# Varying an antibody Fv against a DUF4376 protein

The target is a DUF4376 domain-containing protein from Oceanospirillales, and the sequence used here may be a single domain of it.

Target sequence: MPSLQPYDALAQQQADRGDINAARDRMEIAPIQVGGYLVDCDPKSEIRMVNALQVFDTIAPSGTLDWTMADNSVVALTREQLESIYNDMLPARAIRSAQLHARATEIKGRLPGVTMRDIEPENWA

The binder is an antibody Fv of 231 residues, made of heavy and light variable domains.

Starting design: VH: QVQLVQSGAEVKKPGSSVKVSCKSSGGSISNRWISWVRQAPGQGLDWMGGIYPGVGLPAYAQKFQGRVTISADIFSNTAYMELNSLTSEDTAVYFCARGLGQYSLSTLAVWGQGTTVTVSS VL: QSALTQPPAVSGTPGQRVTISCSGSDSNLIILGVNWYQQFPGTAPKLLIYSNSKRPSVVPDRFSGSKSGTSASLAISGLQSEDEAEYYCAAKEISSLTVVFGGGTQLTVL

Predicted starting complex, target first:
């Protein structure tokens, strides 16, 4: 029996270079898995981590600071744990950005045959 | 056990270049930072830069930017450091080192034996 | 000239506790934590302490590290003659892919 694929509006919509760039830029700052946690690493979240580290003893006199992860879980972090997360996050984000830029160049090479489905996060690998 | 084995000692003339190799055994370099650190006679450790070989992403200390090229070949499991326009002040032992974890830039867990580079006329 | 300042030399006698300090010229330089390396003459450095206070399993527990404010410290308790070496702190810069080593401290065991 032939199988029918569900209608997929994204597969019917052509992507241009601007769409590819926007998808790349969004994924560059998407949450990232480091230190056993999925952490937000957008510019605002990065600033929050730096600020928290700078004043940790003042805002966390008990020795831990509650941190909301990208999956909405709340984790009590020590200073050392927050240091470790941030320390790994920057290199991990740089590595992912390099991969995304290389992949974006490959996808642009397939134009004009690229759909909006092709540039969804799950299809960038 | 991961081990890093470096190429042998080099004697160079001023103005030339040197390329030092760092071969890993017991573990792939593709998903680790490989750093290069040098030490002039009687001096401290001086981080030159590194590479994440799986994506070819280098990082360079500002002091060496423009004179150093760090590269890797994941198929031979080998990292390289090339230093150009040598002067006698580049006489040093050059170490490679591997990061502790997948993302660790500064936590250098495994070190090569060092490569002595002597620059003299 | 390192942005991380260590005393150039420290000394102690066997059995004593000695400390080696590491401070940044800018308080933000060690905000991401500090690593410590031990180096004997003619050999490669060896990772001694990472993330301020974590110790690889092969490193004796008489080596300990801490960070308070803008300064990090390596402590060696029960000092032994084989601890005579050069000790380096290192930190990653907060906003770049850059590693900085301290100037090093020569430990002499009297």
């Amino acid at each position: 029996m032939p199988s029918l694929q569900p209608y997929d509006a994204l597969a019917q919509q052509q992507a241009d270079r601007g769409d590819i760039n926007a998808a790349r830029d969004r994924m560059e700052i998407a949450p990232i898995q480091v230190g056993g946690y999925l952490v937000d690493c957008d510019p605002k979240s990065e600033i929050r981590m730096v600020n928290a580290l700078q004043v940790f003893d003042t805002i966390a006199p008990s020795g831990t600071l509650d941190w909301t992860m990208a999956d909405n879980s709340v984790v009590a972090l020590t200073r050392e744990q927050l240091e470790s997360i941030y320390n790994d996050m920057l290199p991990a984000r740089a590595i992912r950005s390099a991969q995304l830029h290389a992949r974006a160049t490959e996808i642009k090479g397939r134009l004009p045959g690229v759909t909006m489905r092709d540039i969804e996060p799950e299809n960038w690998a | 056990q991961v081990q890093l084995v470096q190429s042998g000692a080099e004697v160079k003339k001023p103005g030339s270049s040197v390329k030092v190799s760092c071969k890993s055994s017991g573990g792939s370099i593709s998903n680790r930072w490989i750093s290069w650190v040098r030490q002039a006679p009687g001096q401290g450790l001086d981080w030159m830069g590194g590479i994440y070989p799986g994506v070819g992403l280098p990082a360079y200390a500002q002091k060496f930017q423009g004179r150093v090229t760090i590269s890797a070949d994941i198929f031979s499991n080998t990292a390289y450091m090339e230093l150009n326009s040598l002067t006698s002040e580049d006489t040093a032992v050059y170490f490679c080192a591997r990061g502790l974890g997948q993302y660790s830039l500064s936590t250098l867990a495994v070190w090569g034996q060092g490569t002595t580079v002597t620059v003299s006329s | 000239q390192s942005a991380l300042t260590q005393p150039p030399a420290v000394s102690g006698t066997p059995g004593q506790r000695v400390t080696i300090s590491c401070s940044g010229s800018d308080s933000n330089l060690i905000i991401l934590g500090v690593n410590w390396y031990q180096q004997f003459p003619g050999t490669a450095p060896k990772l001694l302490i990472y993330s301020n206070s974590k110790r690889p399993s092969v490193v004796p527990d008489r080596f300990s590290g801490s960070k308070s404010g803008t300064s990090a410290s390596l402590a060696i308790s029960g000092l032994q003659s084989e601890d005579e070496a050069e000790y380096y702190c290192a930190a990653k810069e907060i906003s770049s892919l850059t590693v900085v080593f301290g100037g090093g401290t020569q430990l002499t065991v009297l």

The site is mostly helical, running between target Glu46 and Gln54 and between Glu80 and Gln99, with Val34 contributed by a strand. Numbering is sequential along each chain shown and follows no antibody scheme. All structures and outcomes below were computed and remain unverified by experiment. Each design was made from the best one so far, called the current lead, and compared with it.

## 1. Light Ile94Leu

Light Ile94Leu, in CDR-L3, was predicted to be tolerated, leaving binding about level. Isoleucine packed against target Val50 and Tyr86. Leucine kept both contacts, and its backbone formed a hydrogen bond to Tyr86. These hydrophobic side chains are the same size, and the patch seemed to accept either shape. The starting design remained the current lead.

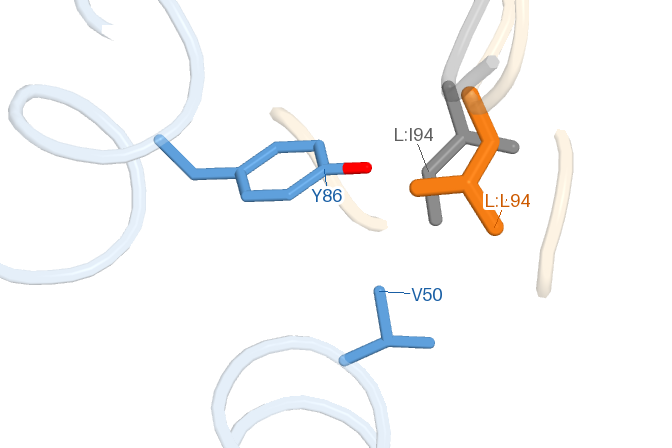
Light Ile94Leu beside target Val50 and Tyr86, with the old side chain in gray, the new one in orange and target residues in blue. Only one of the repeated predictions is pictured each time, with dashes for its possible hydrogen bonds; the text follows the consensus of the predictions, so the two can differ.

## 2. Light Leu32Phe

With light Leu32Phe, in CDR-L1, computed binding went down. Leucine had rested against target Tyr86 and Asn87, but the phenylalanine design could not be placed on the target with confidence. A rigid ring may have been too bulky for the space along this helix. Leucine was kept.

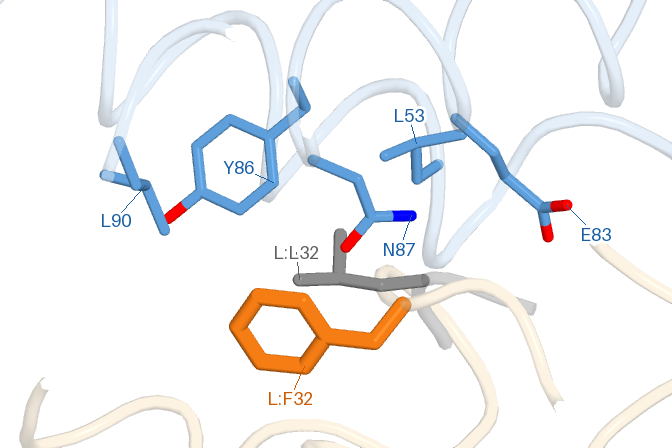
Light Leu32Phe with target Leu53, Glu83, Tyr86, Asn87 and Leu90.

## 3. Heavy Tyr52Phe

Heavy Tyr52Phe, in CDR-H2, left computed binding essentially unchanged. Both rings lay against target Ile95. Since the change removed only a hydroxyl, the ring probably supplied the useful part of this contact. With nothing gained, the current lead kept its tyrosine.

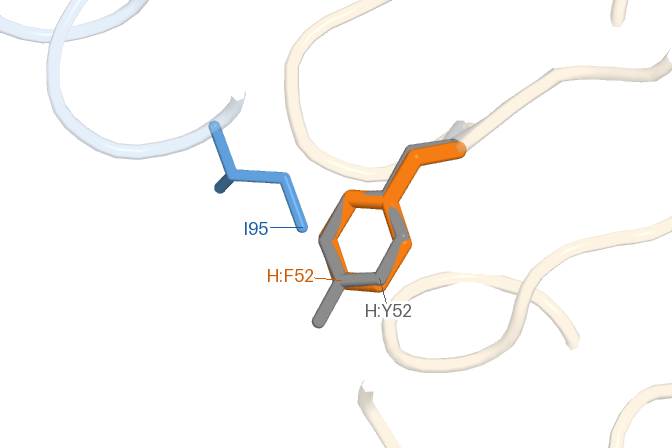
Heavy Tyr52Phe next to target Ile95.

## 4. Heavy Gly54Glu

Heavy Gly54Glu, also in CDR-H2, was predicted to be advantageous. Glycine had made no lasting contact with the target, and glutamate only grazed target Gln99. So faint a contact does not explain the gain well. Replacing a flexible glycine may have steadied the loop, or a polar side chain may have suited this edge of the site. This design became the current lead.

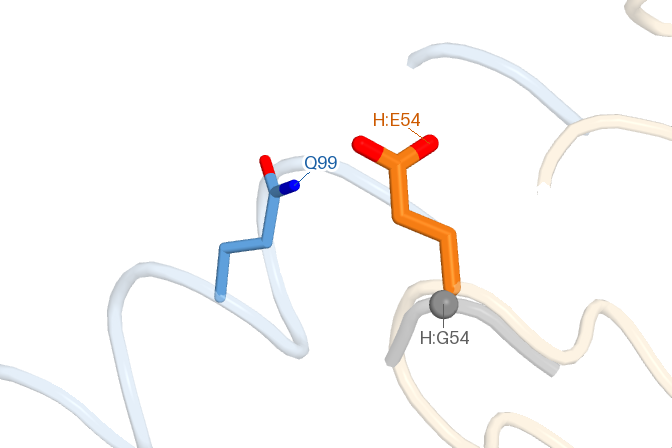
Heavy Gly54Glu near target Gln99.

## 5. Heavy Ala109Asp

In CDR-H3, heavy Ala109Asp was predicted to be tolerated, with no real shift in binding. Neither alanine nor aspartate made a stable contact with the target, so the added charge apparently had nothing there to attract or repel. The change was not carried forward.

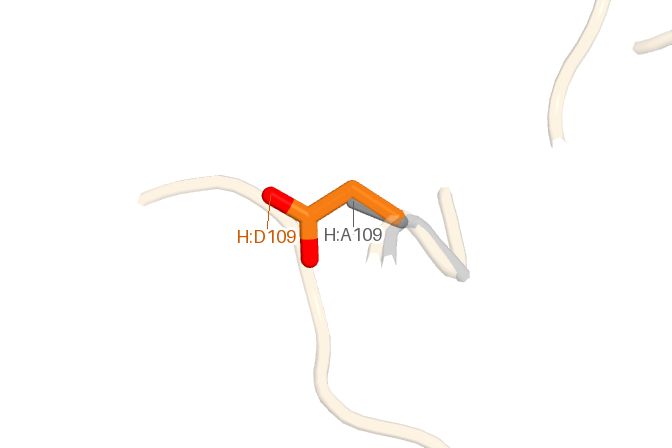
Heavy Ala109Asp, with no target residue near enough to be drawn.

## 6. Heavy Tyr103Leu

Computed binding held about steady with heavy Tyr103Leu, in CDR-H3. Tyrosine had spanned target Val34, Asp88, Ala92 and Ile95. The smaller leucine kept Asp88 and Ala92 and picked up Pro91, but no longer reached Val34 or Ile95.

The light chain's contacts shifted too. Light Lys92 gained a hydrogen bond to the backbone of target Asn87, and light Ser95 gained hydrogen bonds to target Glu46 and Tyr86. Meanwhile, light Leu32 lost its packing on target Asn87, light Lys92 left target Pro91, and a backbone hydrogen bond from light Ile94 to target Tyr86 disappeared. These gains and losses may have cancelled out. Tyrosine stayed.

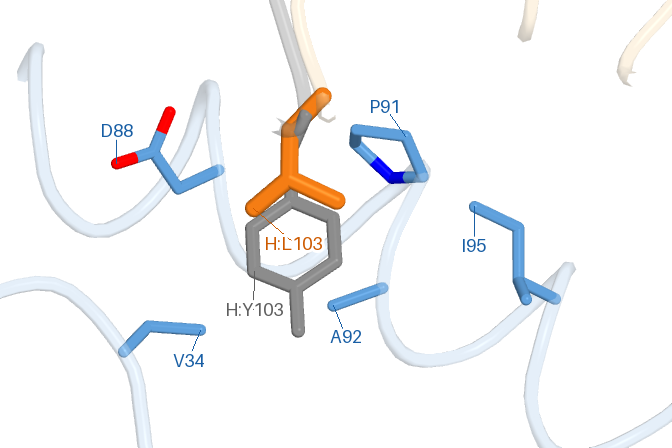
Heavy Tyr103Leu among target Val34, Asp88, Pro91, Ala92 and Ile95.

## 7. Light Asn52Phe

Light Asn52Phe, in CDR-L2, was predicted to be severely damaging. Asparagine had formed a hydrogen bond to target Glu83, and with phenylalanine no reliable binding arrangement emerged. The ring cannot donate that bond, and it would bring a bulky, nonpolar group to a charged stretch of the target. Either effect could account for the loss. The change was discarded.

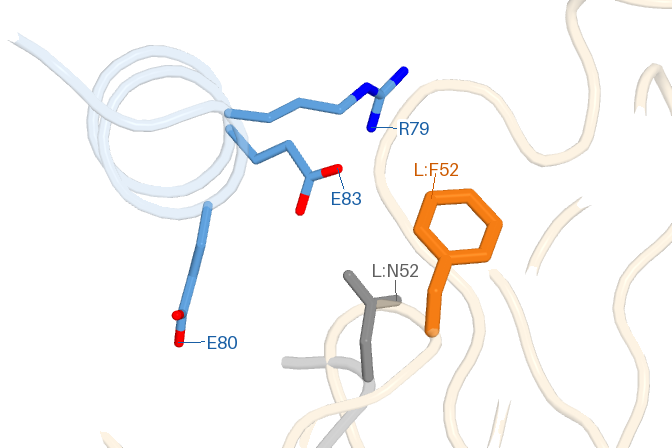
Light Asn52Phe with target Arg79, Glu80 and Glu83.

## 8. Light Lys92Arg

Computed binding went up with light Lys92Arg, in CDR-L3. In the current lead, lysine had packed against target Pro91. Arginine instead lay against target Leu90 and formed hydrogen bonds to both the backbone and the side chain of Asn87. Nearby, light Leu97 gained contact with target Leu90, while light Ile94 lost its packing on target Tyr86.

Both side chains are positive, so the benefit probably came from arginine's longer reach and its broad guanidinium group, which can donate hydrogen bonds in several directions. This design became the current lead, carrying heavy Glu54 with it.

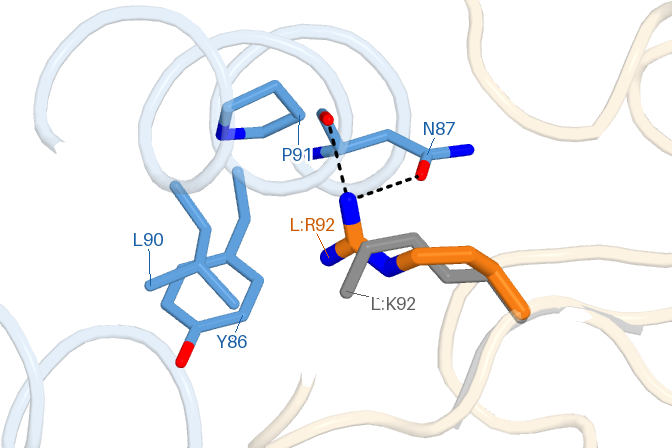
Light Lys92Arg beside target Tyr86, Asn87, Leu90 and Pro91.

## 9. Heavy Tyr103Arg

Heavy Tyr103Arg, in CDR-H3, sent computed binding sharply down. Tyrosine's contacts with target Val34, Asp88, Ala92 and Ile95 gave way to a complex too uncertain to interpret. Although Asp88 offers an opposite charge, the rest of this patch is nonpolar. Given that leucine had been tolerated, the position appeared to prefer an uncharged side chain that packs well. The current lead kept tyrosine.

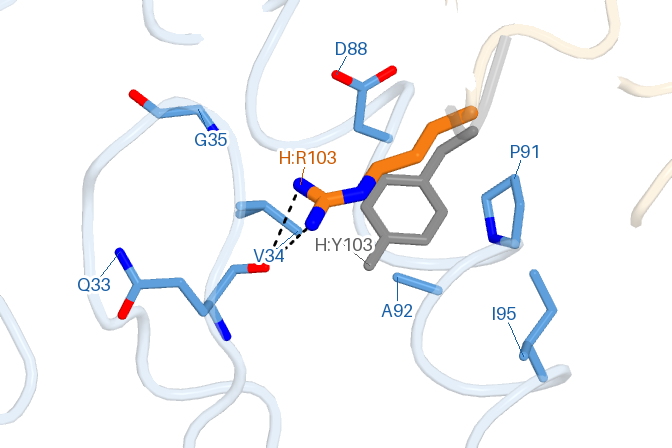
Heavy Tyr103Arg with target Gln33, Val34, Gly35, Asp88, Pro91, Ala92 and Ile95.

## 10. Light Ile31Phe

In CDR-L1, light Ile31Phe was predicted to be highly damaging. Isoleucine had fitted against target Leu53 and Gln54, whereas the model found no dependable placement for the phenylalanine design. As at neighbouring light position 32, an aromatic ring may have crowded a space suited to an aliphatic side chain. Isoleucine was retained.

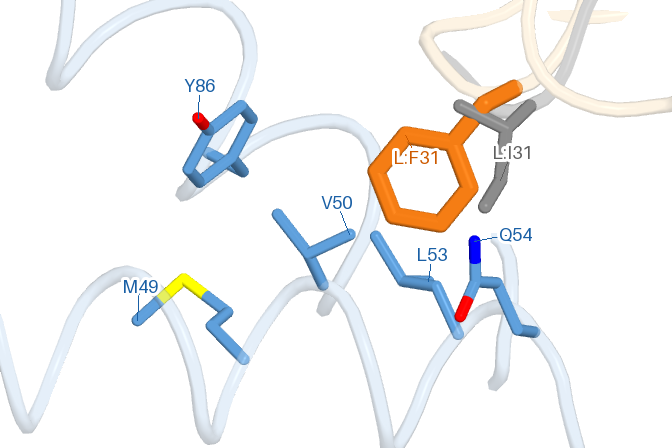
Light Ile31Phe, laid onto the earlier design's pose, with target Met49, Val50, Leu53, Gln54 and Tyr86.

## 11. Light Ser95Gly

Light Ser95Gly, in CDR-L3, was predicted to be advantageous. Serine had only brushed target Leu90. With glycine, the backbone at this position formed a hydrogen bond to target Tyr86, although light Leu97 lost its contact with target Leu90. Glycine permits backbone angles that other residues disfavor, which may have let the loop turn toward the tyrosine. This design became the current lead, retaining heavy Glu54 and light Arg92.

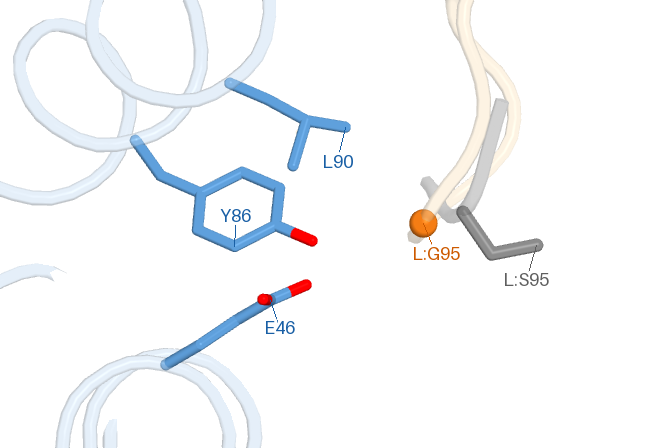
Light Ser95Gly near target Glu46, Tyr86 and Leu90.

## 12. Heavy Tyr103Trp

Computed binding went down with heavy Tyr103Trp, in CDR-H3. Tryptophan kept tyrosine's contacts with target Asp88, Ala92 and Ile95 but lost Val34. Elsewhere, heavy Trp33 gained packing on target Ile95, and light Leu97 on target Leu90.

Losing Val34 is unlikely to be the whole explanation, because leucine had lost it without a net penalty. The wider double ring may simply have fitted less comfortably than tyrosine or leucine. The change was dropped.

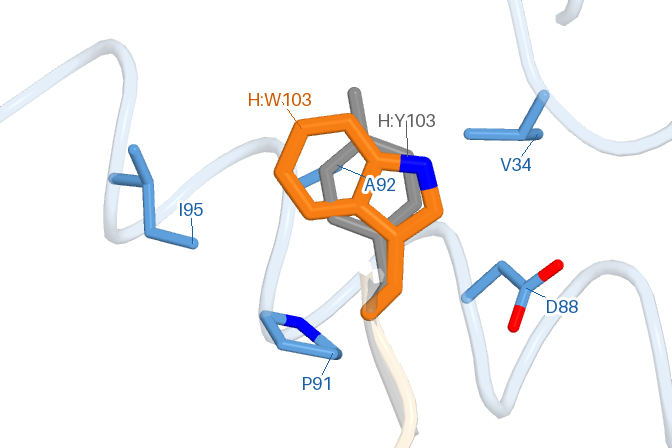
Heavy Tyr103Trp among target Val34, Asp88, Pro91, Ala92 and Ile95.

## 13. Heavy Leu57Ile

Heavy Leu57Ile, in CDR-H2, was predicted to be strongly damaging. Leucine had packed against target Ala94 and Ile95, and isoleucine kept both while also reaching Ala98. The contacts therefore do not explain the loss. Isoleucine branches closer to the backbone, which might have strained the loop. The current lead kept leucine.

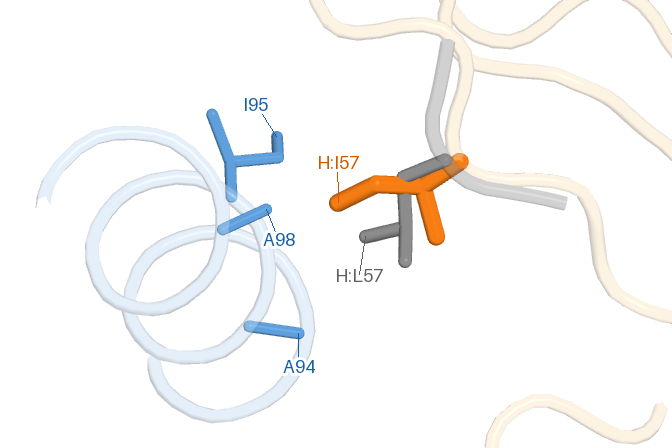
Heavy Leu57Ile beside target Ala94, Ile95 and Ala98.

## 14. Heavy Leu57Phe

With heavy Leu57Phe, computed binding went down. Compared with leucine, the ring kept target Ala94 and gained Ala98 but lost Ile95, which picked up a contact from heavy Trp33. Since isoleucine had kept Ile95 and still fared badly, this CDR-H2 position seemed to depend on leucine's particular shape more than on any single contact. The change was not adopted.

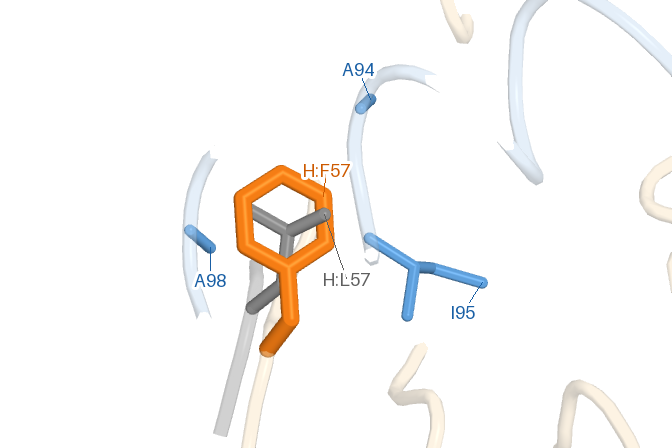
Heavy Leu57Phe beside target Ala94, Ile95 and Ala98.

## The resulting Fv

The best design overall was design 11, combining heavy Gly54Glu, light Lys92Arg and light Ser95Gly. Its predicted binding was far better than that of the starting design, and its interface was modelled with confidence.

Final design: VH: QVQLVQSGAEVKKPGSSVKVSCKSSGGSISNRWISWVRQAPGQGLDWMGGIYPEVGLPAYAQKFQGRVTISADIFSNTAYMELNSLTSEDTAVYFCARGLGQYSLSTLAVWGQGTTVTVSS VL: QSALTQPPAVSGTPGQRVTISCSGSDSNLIILGVNWYQQFPGTAPKLLIYSNSKRPSVVPDRFSGSKSGTSASLAISGLQSEDEAEYYCAAREIGSLTVVFGGGTQLTVL

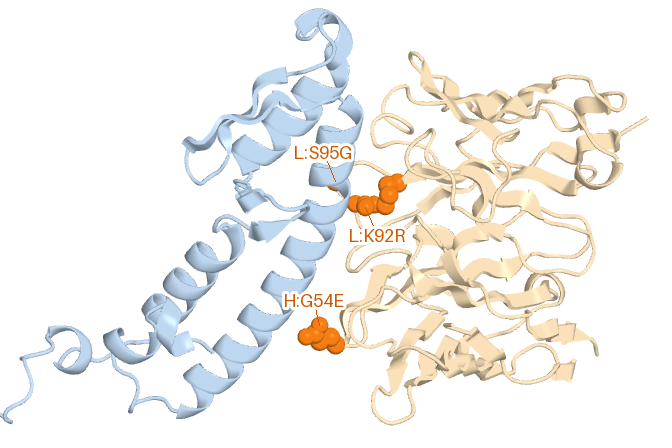
The whole final complex, with the target in pale blue, the binder in pale orange and side chains that differ from the start as orange spheres.

## What this target wants

On the heavy chain, the predictions favor hydrophobic packing around target Ile95, supplied by Tyr52, Val55, Leu57 and Tyr103, with Trp33 resting on target Pro91. Heavy position 52 accepted either tyrosine or phenylalanine, while position 57 preferred leucine. Position 103 suited an uncharged side chain no larger than tyrosine. Glutamate was favored over glycine at heavy position 54, despite making no firm contact.

On the light chain, they favor aliphatic side chains at Ile31, Leu32 and Ile94, against target Leu53, Tyr86 and Val50 respectively, with light Leu97 on target Pro91. Polar contacts completed the modelled interface: light Asn28 bonded to target Gln54, and light Asn52 and framework Lys67 engaged target Glu83. In CDR-L3, arginine was favored at position 92, bonding to the backbone of target Asn87, and glycine at position 95, whose own backbone bonded to target Tyr86.

The predictions argue against phenylalanine at light positions 31, 32 and 52, arginine or tryptophan at heavy 103, and isoleucine or phenylalanine at heavy 57. On this surface, they favor close fit and well-placed hydrogen bonds over added hydrophobic bulk.